# Design review: a nanobody against a Bacillaceae HPr domain-containing protein

The starting design was a 116-residue nanobody seated against a largely helical face of an HPr domain-containing protein from Bacillaceae. All structures and effects described here were predicted by computation, and real binding may differ.

Target sequence: MIEKQYHFSASIGLARLASTLVRISNKHLSKVVVEYKGITVELDYTLESIMDVMSLDIRPGDLFHIRFVGIDEVQALQLIEDQFGKMNL

Starting nanobody: QLQLVESGGGLVQAGGSLRLSCTASGSYHYIGWFRQGPGKEREFVAVIIVDSGSTYYVDSVKGRFTISRDNAKNTLYLQMNSLKSEDTAVYYCAARTRLLGSPAYWGKGTRVTVSS

Numbering is sequential along each chain, with no antibody scheme applied. The binder's Phe34, Phe44, Val47 and Tyr56 covered a hydrophobic patch formed by target Leu14, Ala15, Leu47, Ile50, Met51 and Met54. Binder Tyr30 lay across target Met51, Asp52 and Ser55, with binder Ile49 also against that serine.

Acidic target residues bordered the patch. Glu48 hydrogen-bonded to binder Trp106, Asp52 formed a salt bridge with binder Arg96, and Asp57 hydrogen-bonded to binder Ser52, Ser54 and Tyr56.

Every mutation was made in the nanobody, on the best design so far, called the parent. Only a predicted improvement replaced the parent.

## 1. Asparagine in place of Leu100

With asparagine in place of Leu100, the design was predicted to far outperform the start, and it became the parent. Leucine had only grazed target Thr40, whereas asparagine hydrogen-bonded to the backbone of target Thr40 and Glu42. Its short amide probably suited the exposed backbone of this strand. Nearby, binder Arg96 gained a salt bridge to target Asp44, and binder Leu99 settled against target Val41 and Asp52.

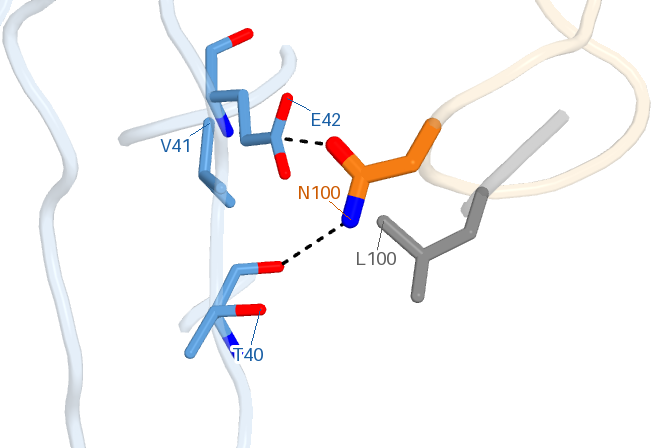
Asparagine (orange) in place of Leu100 (gray), with target Thr40, Val41 and Glu42 in blue. Throughout, dashed lines are the polar contacts of just the one model drawn; the discussion ignores those that don't recur across predictions.

## 2. Asparagine in place of Ser54

In short, asparagine in place of Ser54 likely left binding about the same, so the parent stayed. Both side chains hydrogen-bonded to target Asp57, and asparagine's extra packing there brought no evident benefit.

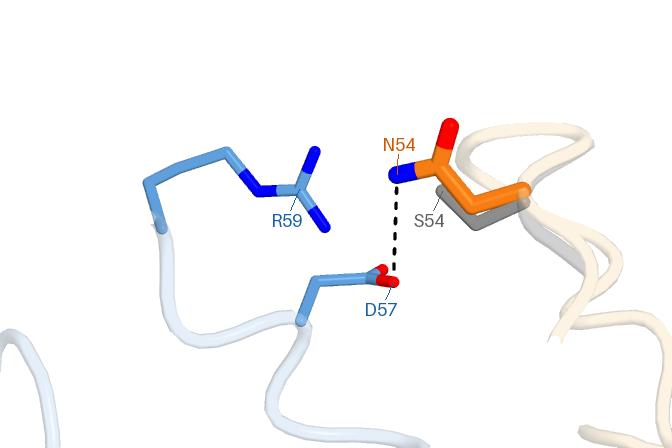
Asparagine in place of Ser54, with target Asp57 and Arg59.

## 3. Histidine in place of Arg96

The expected effect on affinity of histidine in place of Arg96 was severely detrimental. Arginine had formed salt bridges with target Asp44 and Asp52 and a hydrogen bond with Thr46. The variant could not be placed reliably, but histidine, shorter and mostly neutral, presumably could not span those carboxylates.

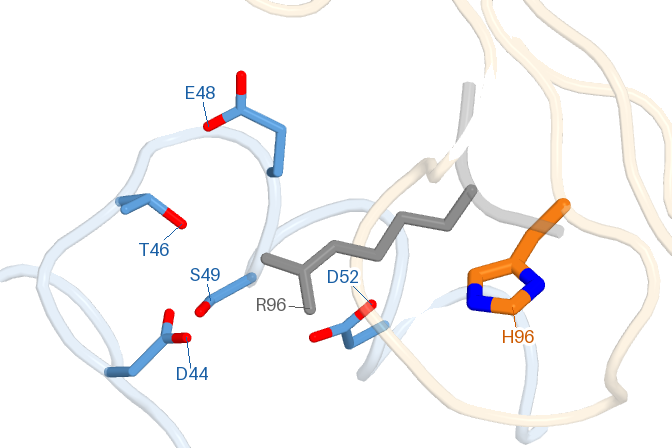
Histidine in place of Arg96, with target Asp44, Thr46, Glu48 and Asp52.

## 4. Histidine in place of Ile49

If histidine went in place of Ile49, the parent was predicted to remain much the better binder. Isoleucine had rested on target Ser55. No dependable binding geometry emerged for the variant, so a poor fit of the wider, polar ring was only an inference.

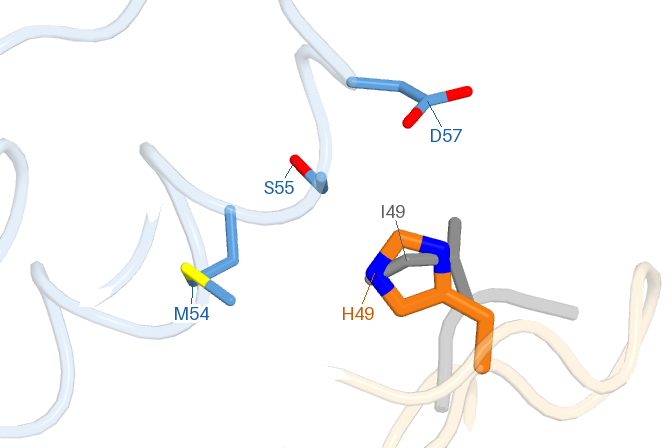
Histidine in place of Ile49, with target Met54, Ser55 and Asp57.

## 5. Aspartate in place of Ile49, alanine in place of Leu99

Engineered into the parent, aspartate in place of Ile49 and alanine in place of Leu99 greatly loosened predicted binding. The isoleucine had contacted target Ser55, and the leucine target Val41 and Asp52; the variant's placement was uncertain. Repulsion from target Asp57 or lost leucine packing could have contributed, but neither mutation was tried alone.

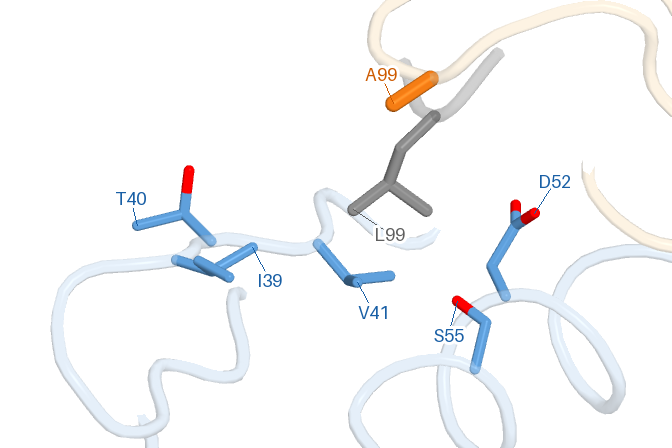
Alanine in place of Leu99, overlaid on the parent's pose, with target Val41, Asp52 and Ser55.

## 6. Valine in place of Ile49

The variant with valine in place of Ile49, set against the parent, was a weaker binder in the model. Valine kept the contact with target Ser55 and added one with Asp57, so the contacts did not explain the decline. Isoleucine's extra carbon may have filled the space better.

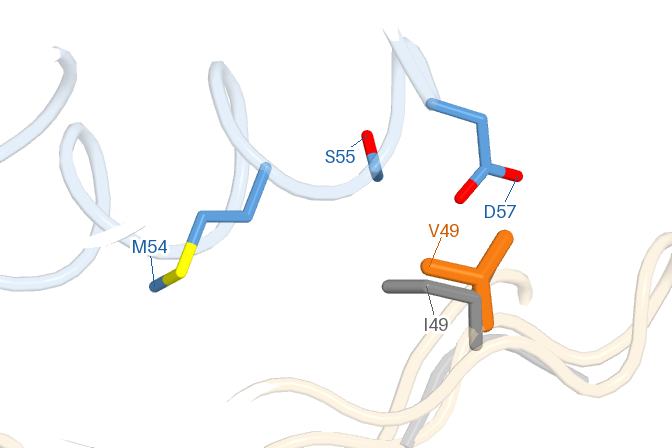
Valine in place of Ile49, with target Met54, Ser55 and Asp57.

## 7. Serine in place of Asp51, glycine in place of Ala104

With serine in place of Asp51 and glycine in place of Ala104, the design was predicted to outperform the parent, and both were carried forward. Neither residue at binder position 51 held a steady target contact, while glycine largely gave up alanine's packing on target Glu48. Binder Arg96 shifted its packing from target Asp52 to Glu48, and binder Tyr56 added packing on target Asp57. Removing a negative charge facing an acidic surface may have helped, though neither mutation could be credited separately.

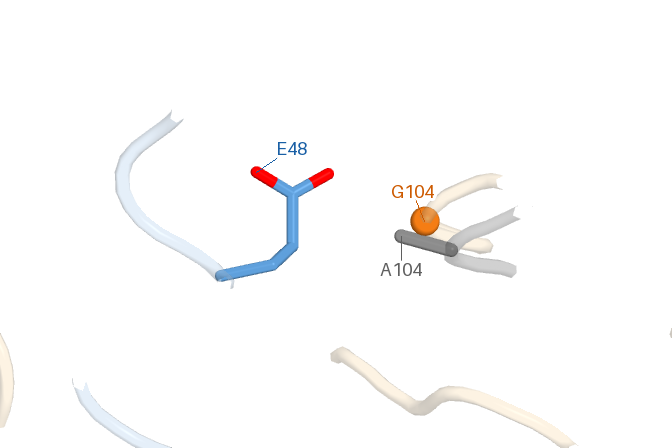
Glycine in place of Ala104, with target Glu48.

## 8. Asparagine in place of Gly32

The short version for asparagine in place of Gly32 was likely much worse binding. Asparagine pressed on target Met51, which glycine had scarcely reached. Binder Phe44 and Val47 both lost that methionine, and Phe44 also lost target Ile50. The added side chain appeared to crowd the hydrophobic centre of the interface.

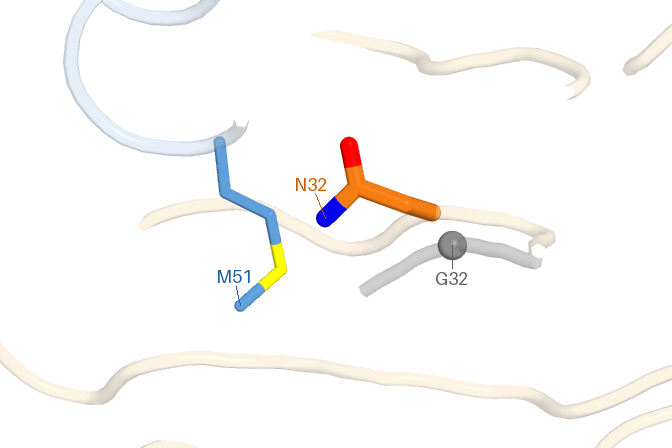
Asparagine in place of Gly32, with target Met51.

## 9. Glutamate in place of Asn100

The computed effect on affinity of glutamate in place of Asn100 was detrimental. The backbone hydrogen bonds to target Thr40 and Glu42 vanished, leaving a faint contact with Thr40. Glutamate, longer and lacking a side-chain hydrogen-bond donor, probably could not pair with the strand as the amide had.

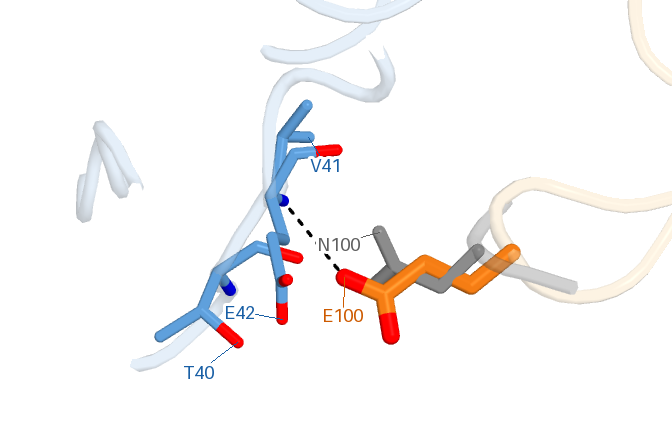
Glutamate in place of Asn100, with target Thr40, Val41 and Glu42.

## 10. Valine in place of Ala95

If valine went in place of Ala95, the parent was expected to stay the better binder. Alanine had only brushed target Met51, and valine made no consistent contact. So small a difference left the result unexplained, although a branched side chain might have disturbed the neighbouring binder Arg96.

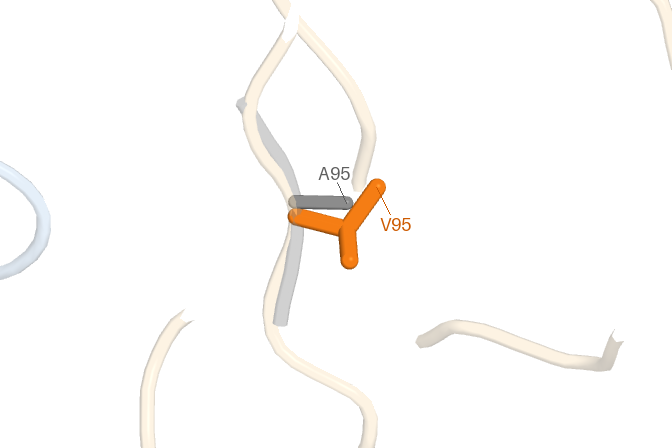
Valine in place of Ala95, with no target residue near enough to show.

## 11. Tyrosine in place of Gly32

Built into the parent, tyrosine in place of Gly32 sharply loosened modelled binding. The ring packed against target Met51 and hydrogen-bonded to Ser55, and binder Ser54 and Tyr56 gained bonds to target Arg59. However, binder Tyr30 lost its packing on target Met51 and its hydrogen bonds to Asp52 and the Glu48 backbone. As with asparagine, filling this space seemed to displace more valuable contacts.

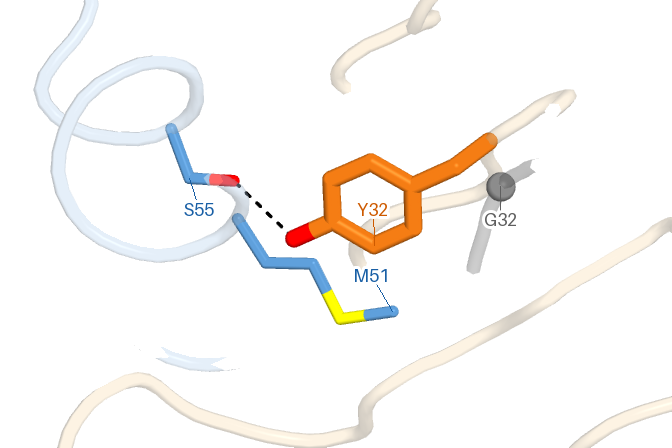
Tyrosine in place of Gly32, with target Met51 and Ser55.

## 12. Tyrosine in place of Asn100

The variant with tyrosine in place of Asn100 was predicted to be a far weaker binder than the parent. Tyrosine lost the backbone hydrogen bonds and merely skimmed target Thr40 and Asp52. Binder Leu99 also came away from target Val41 and Asp52, which may explain why this ring cost more than glutamate had.

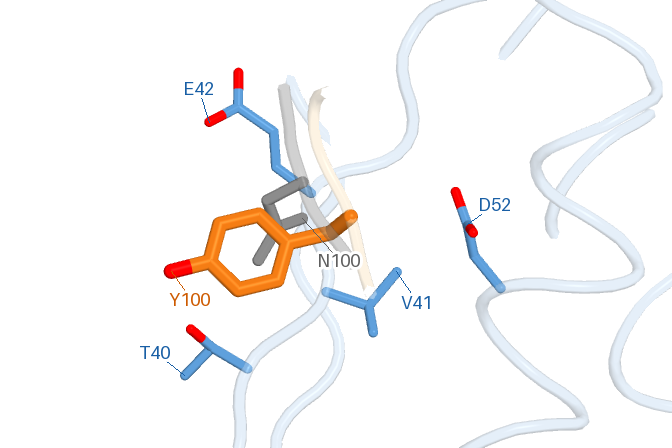
Tyrosine in place of Asn100, with target Thr40, Val41, Glu42 and Asp52.

## 13. Threonine in place of Ile49

With threonine in place of Ile49, the design underperformed the parent in the prediction. Threonine still met target Ser55, but binder Tyr30 lost its hydrogen bond to the target's Glu48 backbone. Together with valine, this suggested that branching alone could not substitute for isoleucine's nonpolar bulk.

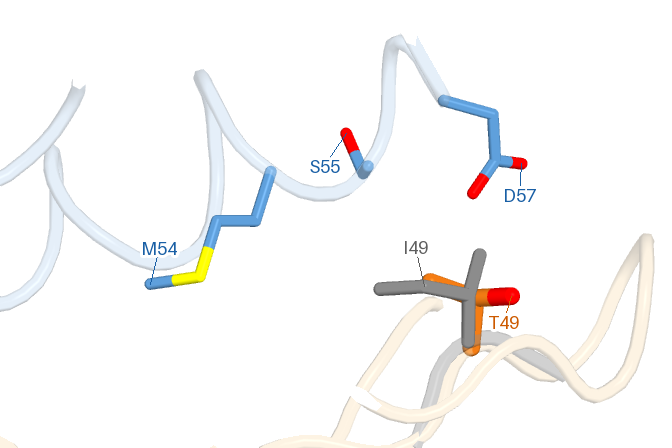
Threonine in place of Ile49, with target Met54, Ser55 and Asp57.

## 14. Valine in place of Ser52

In brief, valine in place of Ser52 likely made no difference to binding, and it was not kept. Serine's hydrogen bond to target Asp57 gave way to a marginal contact, while binder Tyr56 gained a bond to target Arg59. The lost bond was perhaps dispensable, or offset by the new one.

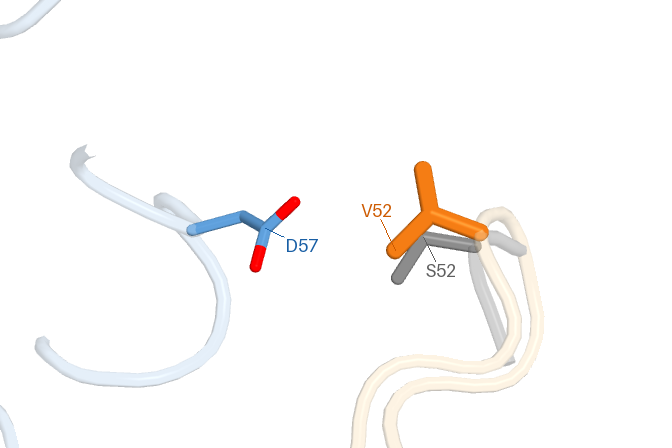
Valine in place of Ser52, with target Asp57.

## 15. Serine in place of His29

The expected effect on affinity of serine in place of His29 was beneficial, and this design became the parent. Histidine had hardly reached target Ser55, and serine had no persistent partner. Binder Tyr30 lost its bond to the target's Glu48 backbone, and binder Phe44 lost target Met51, so the contacts did not account for the gain.

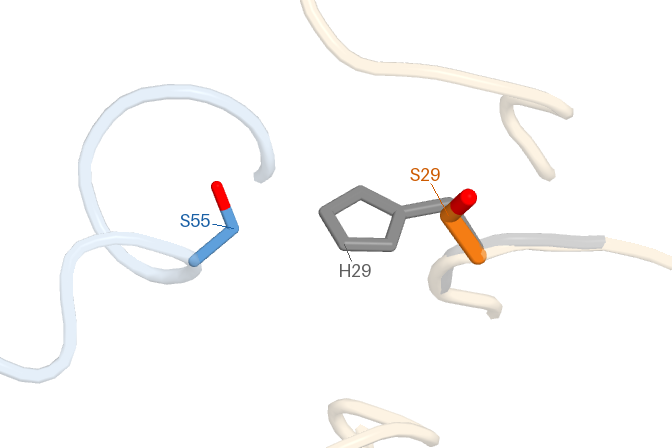
Serine in place of His29, with target Ser55.

## 16. Tryptophan in place of Val47

If tryptophan went in place of Val47, the parent was predicted to remain the better binder. Tryptophan kept valine's packing on target Met51 and Met54 and added a hydrogen bond to Ser55. Yet binder Tyr30 lost its hold on target Met51 and Asp52, suggesting that the large ring changed how the helix sat.

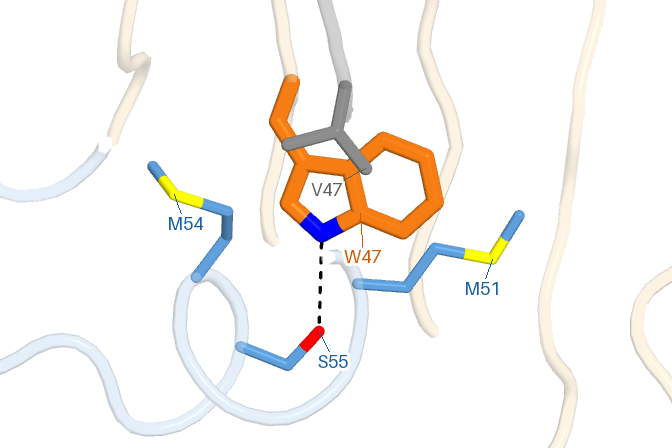
Tryptophan in place of Val47, with target Met51, Met54 and Ser55.

## 17. Phenylalanine in place of Val47, methionine in place of Ala95

Introduced together, phenylalanine in place of Val47 and methionine in place of Ala95 greatly loosened computed binding. Phenylalanine covered target Met51 and Met54 and extended to Ser55, while the new methionine, like alanine, stayed at the fringe of Met51. Binder Ser52 lost its bond to target Asp57. Crowding was plausible, but the loss could not be assigned to either mutation.

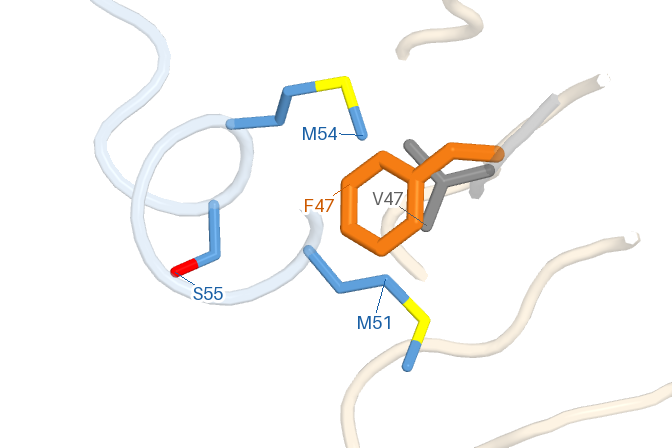
Phenylalanine in place of Val47, with target Met51, Met54 and Ser55.

## 18. Leucine in place of Tyr56, phenylalanine in place of Ser102

The variant with leucine in place of Tyr56 and phenylalanine in place of Ser102 was modelled as a weaker binder than the parent. Leucine lay against target Met54 and Asp57 but lacked tyrosine's contact with Leu14 and hydrogen bond to Asp57. Binder Ser52 and Ser54 lost their bonds to that aspartate too. Phenylalanine packed on target Asp44 and Thr46, where serine had made little contact, but the gains apparently fell short of the losses. The individual effects remained unresolved.

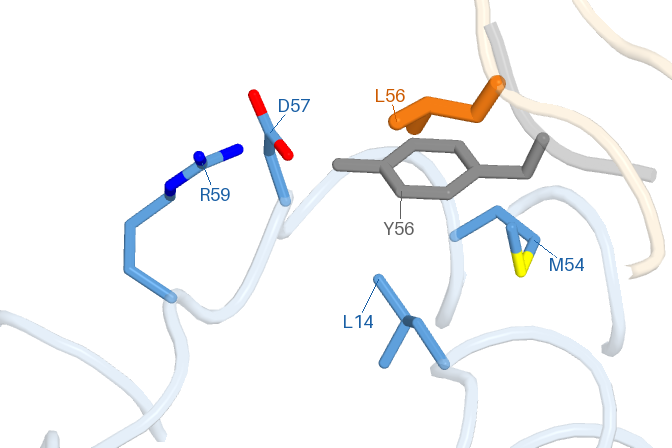
Leucine in place of Tyr56, with target Leu14, Met54, Asp57 and Arg59.

## The final design and what the target wants

Design 15 was the best overall, with a confidently modelled interface and far better predicted binding than the start. It carried Ser29, Ser51, Asn100 and Gly104.

Final nanobody: QLQLVESGGGLVQAGGSLRLSCTASGSYSYIGWFRQGPGKEREFVAVIIVSSGSTYYVDSVKGRFTISRDNAKNTLYLQMNSLKSEDTAVYYCAARTRLNGSPGYWGKGTRVTVSS

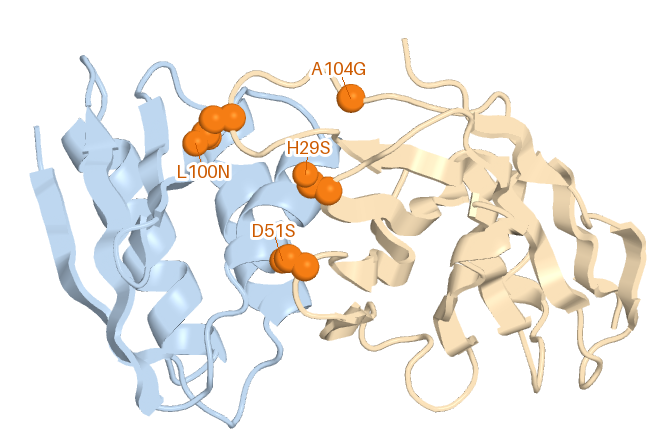
The final complex, with the target pale blue, the binder pale orange and side chains that differ from the start as orange spheres.

The predictions favored a nonpolar seat for the target helix bearing Met51 and Met54, built from binder Tyr30, Phe34, Phe44, Val47 and Tyr56. Around this seat they preferred glycine at binder position 32, valine at 47 and alanine at 95. Isoleucine at 49 beat both smaller and more polar replacements.

At the polar rim, they favored a long, positive side chain, binder Arg96, between target Asp44 and Asp52, and a short amide, binder Asn100, against the backbone of target Thr40 and Glu42. Binder Leu99 covered target Val41, and binder Trp106 held target Glu48. Binder positions 52 and 54, beside target Asp57, each tolerated the one modest change tried.

The predictions argued against replacing binder Arg96 or Asn100 and against adding bulk beneath the target helix, where larger side chains made new contacts but cost established ones.